A cysteine one residue from the end of the chain marked the binding site on the target, an NPCBM/NEW2 domain-containing protein from Streptomyces. The binder was a nanobody.

Target sequence: MNSRSSVEIALNRQCTTFSAWAGVDGLSLFTDGAVRFSVYADGQRLWQSGALGYEDPAVAVQVSLAGRKSLRLVVEQAGPGRLPTLASWADAVISCR

Starting nanobody: QVQLVETGGGLVQAGGSLRLSCAASGNTGGITRYGWYRQAPGKQRELVAAIDTDGSITYADSVQGRFTISRDNAKNAVYLQMNSLTPEDTAVYFCNAQARLSPGYKVRILYWGQGTQVTVSS

Computed backbone of the complex, before any changes:
């Protein structure tokens, strides 16, 4: 049971930036799992976090989407253990023209 | 896809009035909030007024009582009536729309117009 979630978003080359905070919610205190967050545009990885667990501070991400047709946001298991149930992209915003 | 087009900017003398219009087109069904922002030279873009689809309205303190935001749902349009203008109101004014991408992901998409210049002469 390998835990990975992703969403793909069409940008139509209309957008300029994606920003968010990547992190594990503190309510995951009783899990020892870690996750890795990744941002892809048009199949290219633009950014990736380290392995993040419940004790790690959230990590800010901001990437350019200029000229890009699609955005894919990925959260996946990063090491032994189960995927924390409360890992998420907080305050996630895509800015488009 | 949402496109926003502002009109109504221009040059006006202090004490005068302008009405800005913003027409939204495309896939507008997901929009939850419209707003007007402005950016003066050398300053950060700031909120001027916003209107949620539930009718809630917010104004910046500096424009309260002088500016009025309104919306026409049938036309997918939002307006900013600006009265008692002063030179400090000189800025590029941007229409903004906030849309929710999907209930499960909580990702917001912010759409911006290209902006319209407002210049208030003393």
């Amino acid at each position: 049971m390998n835990s990975r979630s992703s969403v793909e978003i069409a940008l139509n080359r209309q957008c300029t930036t994606f920003s968010a905070w990547a992190g594990v919610d503190g309510l995951s205190l009783f899990t020892d799992g870690a996750v890795r967050f990744s941002v892809y545009a048009d199949g290219q990885r633009l950014w990736q976090s380290g392995a993040l667990g419940y004790e790690d501070p959230a990590v800010a991400v901001q990437v350019s989407l200029a000229g890009r047709k699609s955005l894919r946001l990925v959260v996946e298991q990063a090491g032994p253990g189960r995927l924390p149930t409360l890992a998420s992209w907080a305050d996630a915003v895509i800015s488009c023209r | 896809q949402v496109q926003l087009v502002e009109t109504g900017g221009g040059l006006v003398q202090a004490g005068g009035s302008l009405r800005l219009s913003c027409a939204a087109s495309g896939n507008t069904g997901g929009i939850t909030r419209y707003g007007w922002y402005r950016q003066a030279p050398g300053k950060q873009r700031e909120l001027v007024a916003a209107i949620d689809t539930d009718g809630s309205i917010t104004y910046a303190d500096s424009v309260q009582g002088r500016f009025t935001i309104s919306r026409d749902n049938a036309k997918n349009a939002v307006y900013l009536q600006m009265n008692s203008l002063t030179p400090e109101d000189t800025a590029v004014y941007f229409c903004n729309a906030q849309a929710r991408l999907s209930p499960g992901y909580k990702v917001r998409i912010l759409y911006w117009g290209q902006g319209t210049q407002v210049t208030v002469s003393s």

All structures and binding effects were computed, with none measured in the laboratory. Numbering is sequential along each chain, so every residue above 97 belongs to the nanobody.

At the start, CDR3 ran alongside the target's last strand. Binder Arg108 made backbone hydrogen bonds with target Ala92 and Ile94, Leu110 with Ile94 and Cys96, and framework Trp112 with Cys96. Val107, Ile109 and Tyr111 rested against the same stretch, while Leu101 and Tyr105 reached target Ile9 and Val7, respectively. Each variant was built on the incumbent, the best design so far, and swaps lay in CDR3 unless noted.

## Variant 1

Tyr105Asp, Ile109Pro and Leu110Asp sent computed binding sharply down. The model could not place the nanobody reliably, leaving no new contacts to interpret. Plausibly, aspartate was a poor substitute for the ring against target Val7, and proline distorted the paired backbone.

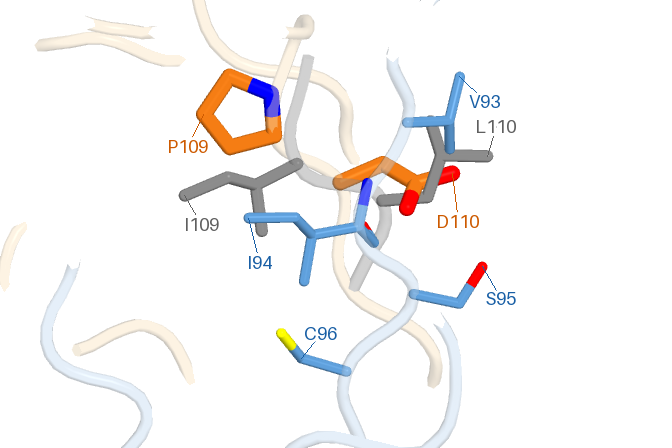
Leu110Asp and Ile109Pro are laid onto the earlier pose, with old side chains gray, new ones orange and target Val93 to Cys96 blue. Throughout, dashed lines are the polar contacts of just the one model drawn; some don't hold up in repeat predictions, and the text doesn't count them.

## Variant 2

With Tyr105Glu, Val107Ala and Leu110Gly, the design was predicted to bind far worse. Its placement was again uncertain. The original side chains had covered target Val7, Ala92, Val93 and Ile94, a nonpolar surface probably ill served by a charge and two very small residues.

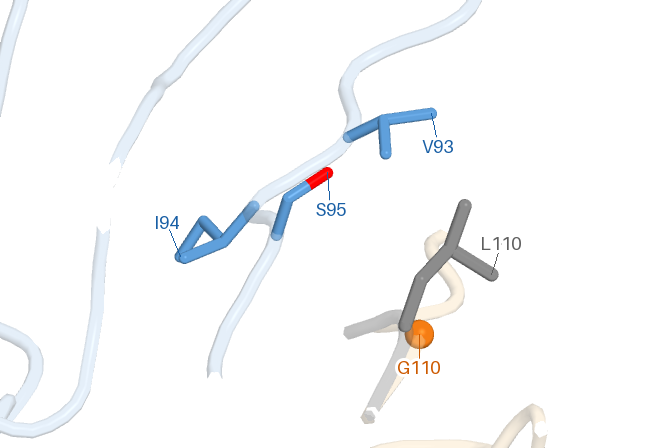
Leu110Gly is overlaid on the earlier pose beside target Val93, Ile94 and Ser95.

## Variant 3

Arg108Glu, Ile109Ala and Leu110Phe underperformed in silico. The backbone bonds survived, and Phe110 still lay against target Val93. Ala109, however, only grazed target Ile94, where isoleucine had covered both Ile94 and Cys96. That loss may have outweighed a new contact between Val107 and target Ile9.

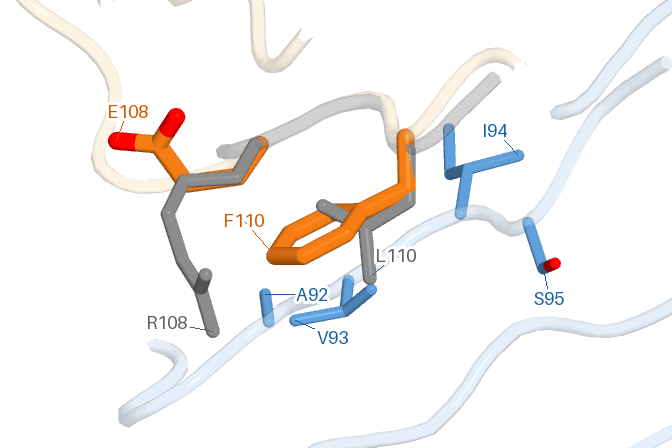
Leu110Phe and Arg108Glu appear with target Ala92 to Ser95.

## Variant 4

The pair Arg108Tyr and Tyr111His was disfavored by the calculation. Position 108 kept its backbone bonds, and Trp112 gained a hydrogen bond to target Ser95. The likelier cost was at 111, where the smaller, more polar histidine gave up most of tyrosine's contact with target Cys96.

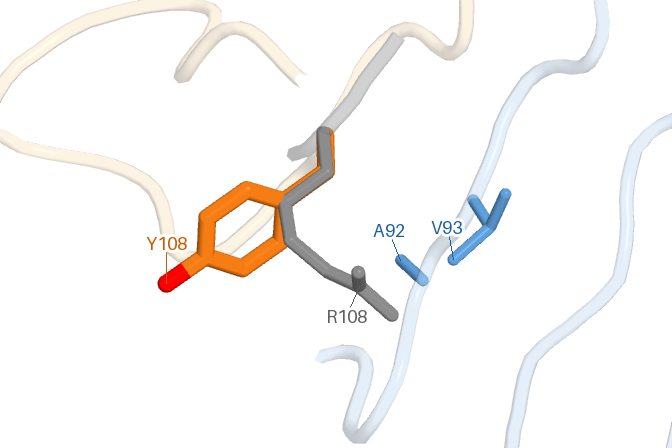
Arg108Tyr is shown beside target Ala92 and Val93.

## Variant 5

Combining Ile109Leu, Leu110Phe and Tyr111Glu gave what was expected to be a much weaker binder. No dependable pose emerged. Phe110 had been compatible with strand pairing in variant 3, so suspicion fell more on its neighbors, both of which had previously touched target Cys96.

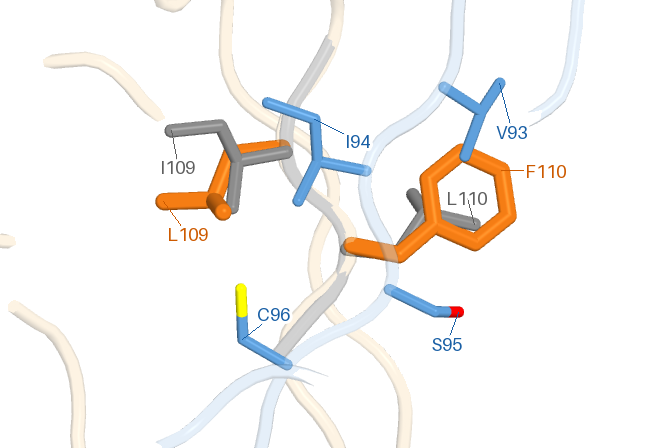
Leu110Phe and Ile109Leu are drawn with target Val93 to Cys96.

## Variant 6

Pro103Thr and Tyr105Phe raised computed binding, and this variant became the incumbent. Tyr105 had touched target Val7 and hydrogen-bonded to the backbone of Ser6. Phenylalanine lost that bond but nestled against target Ser5, Ser6, Val7 and Trp89, suggesting that a ring without the hydroxyl suited this partly hydrophobic patch. Thr103 brushed Val7, whereas proline had made no steady contact, so either swap could have contributed.

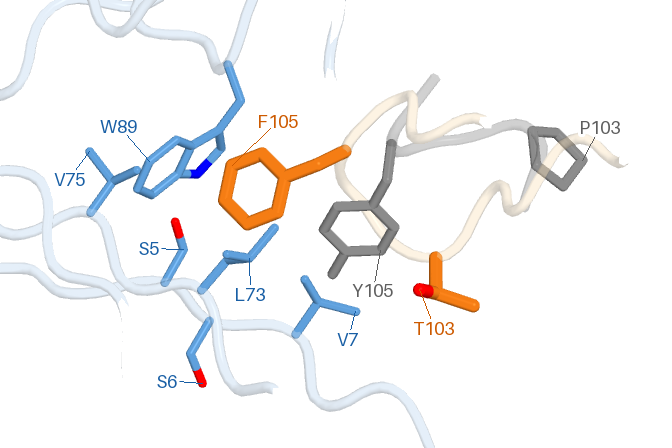
Tyr105Phe and Pro103Thr appear with target Ser5, Ser6, Val7, Leu73, Val75 and Trp89.

## Variant 7

After Phe105Met, Lys106Glu and Leu110Val, computed binding was about the same, and the incumbent stayed. Methionine kept target Val7 and Trp89 while losing the serines, hinting that the nonpolar contacts mattered most. Position 106 remained peripheral, and Val110 preserved leucine's backbone bonds and contact with target Val93.

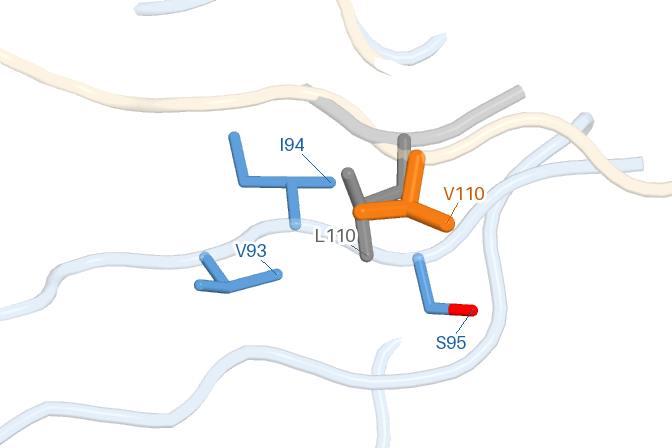
Leu110Val is shown near target Val93, Ile94 and Ser95.

## Variant 8

Thr103Arg, Ile109Leu and Leu110His were strongly disfavored by the calculation. The complex was too uncertain for contacts to explain why. As in variant 5, leucine had replaced the isoleucine lying against target Ile94 and Cys96, raising the possibility that side-chain shape mattered there.

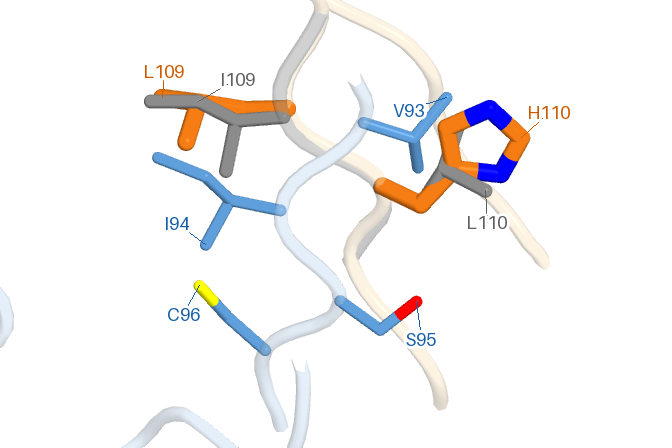
Leu110His and Ile109Leu appear alongside target Val93 to Cys96.

## Variant 9

Thr53Ser in CDR2, with Phe105Trp and Leu110Asn, left predicted binding essentially level, so none was kept. The larger indole ring extended the contacts of 105 to target Leu73 and Val75. Asn110 held the backbone bonds but let go of target Val93, so a gain and a loss may have canceled. Binder position 53 made no steady contact either way.

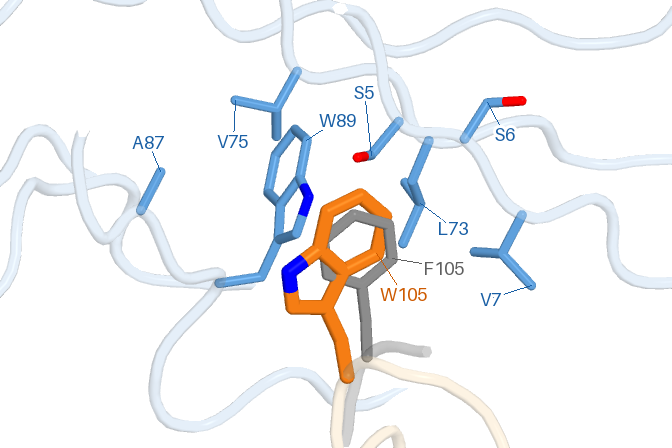
Phe105Trp is drawn among target residues including Val7, Leu73, Val75 and Trp89.

## Variant 10

The design carrying Arg108Met, Ile109Phe and Tyr111Ile was predicted to bind worse. Several contacts were nevertheless added: Met108 reached target Val93, Phe109 reached Ile9, and Phe105 reached Leu73. Ile111 only skimmed target Cys96 and Arg97. Losing the tyrosine may have been costly, as suspected in variant 4, or phenylalanine may have fitted awkwardly at 109.

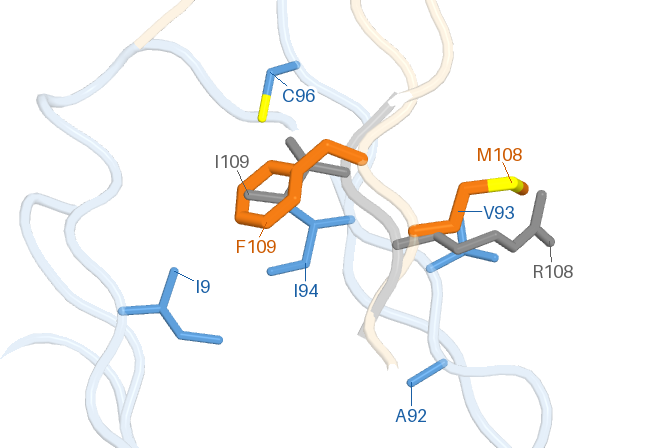
Arg108Met and Ile109Phe are shown with target Ile9, Ala92, Val93, Ile94 and Cys96.

## Variant 11

Phe105Trp, Val107Ile and Ile109Val outperformed the incumbent in silico, and all were carried forward. Tryptophan again reached target Leu73 and Val75. Ile107 retained target Ala92 and Ile94, and Val109 retained Ile94 and Cys96. Both swaps preserved branching at the beta carbon, a shape that suits strands. Broader hydrophobic burial at 105 was a reasonable explanation, although tryptophan had brought no net gain with different companions in variant 9.

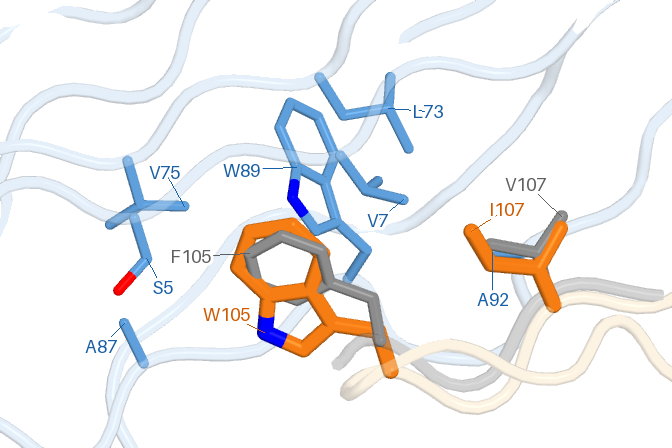
Phe105Trp and Val107Ile appear with target residues including Val7, Leu73, Val75, Trp89 and Ala92.

## Variant 12

Lys106Ser, Arg108Phe and Leu110Asp hardly moved computed binding and were not retained. Their contacts matched those of the residues they replaced, while Ile107 picked up target Ile9 and Leu73. Positions 108 and 110 bonded through the main chain, which probably explained their tolerance of such different chemistry. This also made Asp110 an unlikely sole cause of variant 1's result.

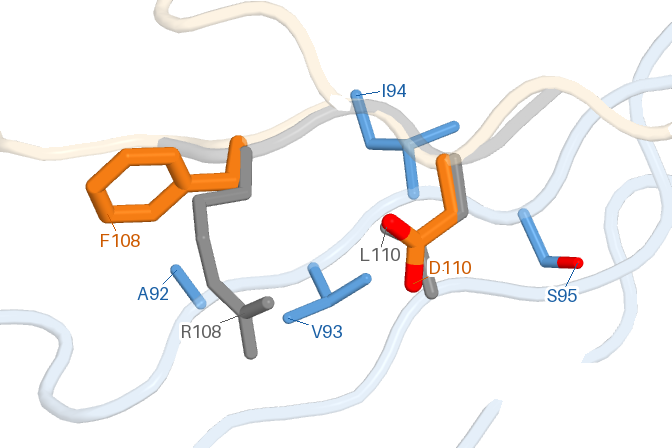
Leu110Asp and Arg108Phe are drawn beside target Ala92 to Ser95.

## Variant 13

With Ala99Val, Gly104Ile and Leu110Glu, the nanobody was predicted to bind better and became the incumbent. Glycine had made no steady contact, but Ile104 laid a hydrophobic side chain on target Val7. Ile107 also gained target Ile9. Glu110 kept leucine's backbone bonds and contact with target Val93, presumably using its methylene groups for the latter, and position 99 still had no stable partner. Ile104 offered the most visible explanation, though it was not tested alone.

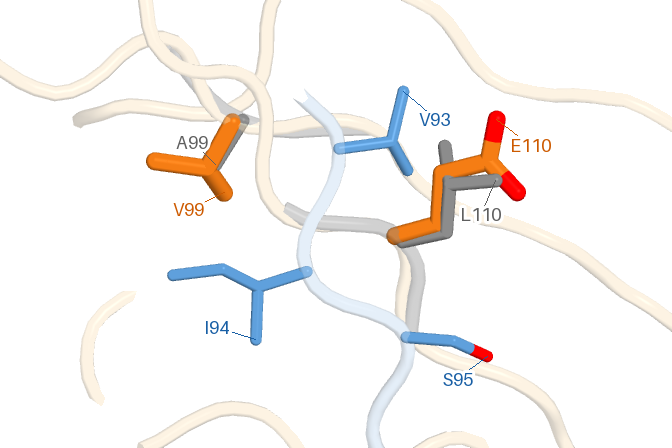
Leu110Glu and Ala99Val are shown with target Val93, Ile94 and Ser95.

## Variant 14

Trp105Phe, Lys106Gly and Glu110Ala underperformed in silico by a wide margin. Phenylalanine held only target Val7 and Trp89, surrendering Ser5, Ser6, Leu73, Val75 and Ser88. Ala110 kept its backbone bonds but lost target Val93. Unchanged residues suffered too: Thr103 and Ile104 left target Val7, and Ile107 left Ile9. A smaller ring beside a flexible glycine may have loosened the whole loop.

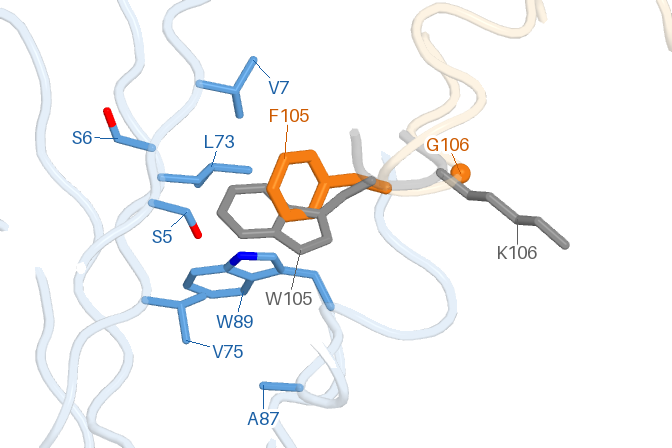
Trp105Phe and Lys106Gly appear with target residues including Ser5, Val7, Leu73, Val75 and Trp89.

## Variant 15

Following Ile107Phe and Val109Leu, computed binding fell steeply. Phe107 gained target Trp89 and Ala92 but lost Ile94, while Trp105 lost Leu73 and Thr103 lost Val7, as though the added ring had crowded the loop. Leu109 touched the same target residues as valine, so contacts showed no fault there. Still, every variant containing it had fared far worse.

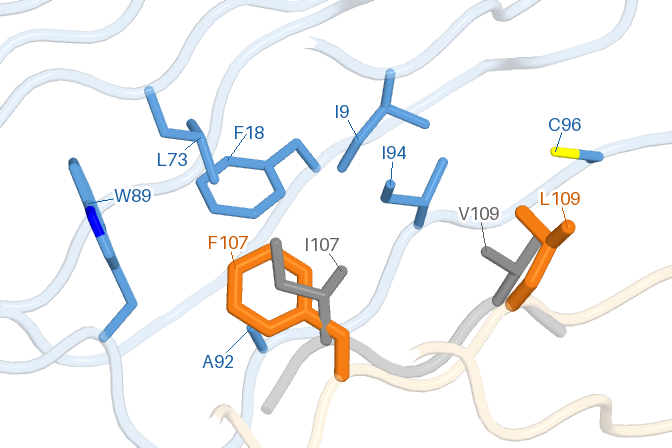
Ile107Phe and Val109Leu are drawn with target Ile9, Phe18, Leu73, Trp89, Ala92, Ile94 and Cys96.

## Variant 16

Thr32Ile in CDR1, with Ser102Lys and Lys106Ser, made no appreciable difference to predicted binding, and the incumbent remained. Binder positions 32 and 102 had no steady target contact before or after, and 106 only brushed target Trp89 and Ala92. Glu110 gained packing and a hydrogen bond with target Ser95, without evident benefit.

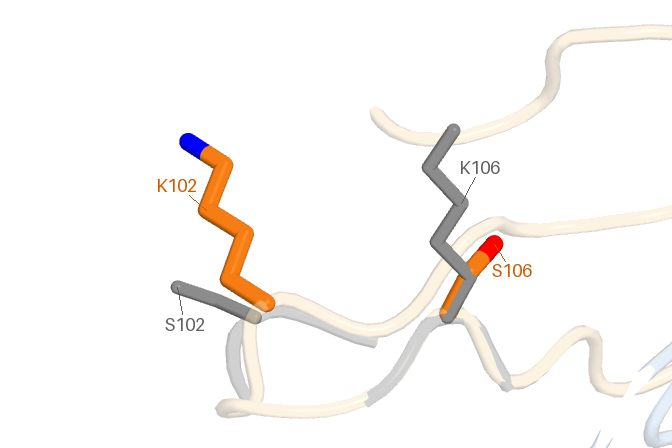
Lys106Ser and Ser102Lys are shown with no target residue close enough to draw.

## The final design

Variant 13 was the best overall, with a confidently modeled interface and far better predicted binding than the start. It carried Ala99Val, Pro103Thr, Gly104Ile, Tyr105Trp, Val107Ile, Ile109Val and Leu110Glu.

Final sequence: QVQLVETGGGLVQAGGSLRLSCAASGNTGGITRYGWYRQAPGKQRELVAAIDTDGSITYADSVQGRFTISRDNAKNAVYLQMNSLTPEDTAVYFCNAQVRLSTIWKIRVEYWGQGTQVTVSS

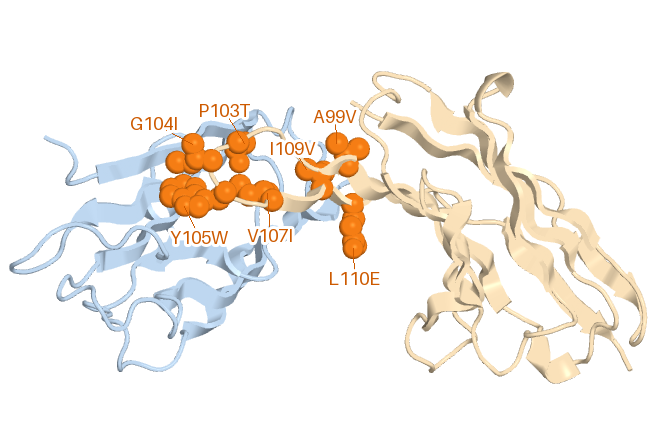
The whole final complex shows the target in pale blue, the binder in pale orange and side chains changed from the start as orange spheres.

## What the predictions favored

The predictions favored a binder that paired its backbone at 108, 110 and 112 with target Ala92, Ile94 and Cys96, then covered the neighboring hydrophobic surface. The best combination placed tryptophan at 105 against target Val7, Leu73, Val75 and Trp89, with isoleucine at 104 also on Val7. It kept beta-branched valine or isoleucine at 107 and 109 over target Ile94, and tyrosine at 111 against Cys96. Side chains at 106, 108 and 110 had more latitude, with 110 accepting even acidic residues.

The calculations argued against acids at 105, alanine or phenylalanine at 107, and leucine, proline, alanine or phenylalanine at 109. Designs that replaced Tyr111 or put glycine at 106 or 110 were also disfavored. Because swaps always came in groups, each of these single-position preferences remained an inference.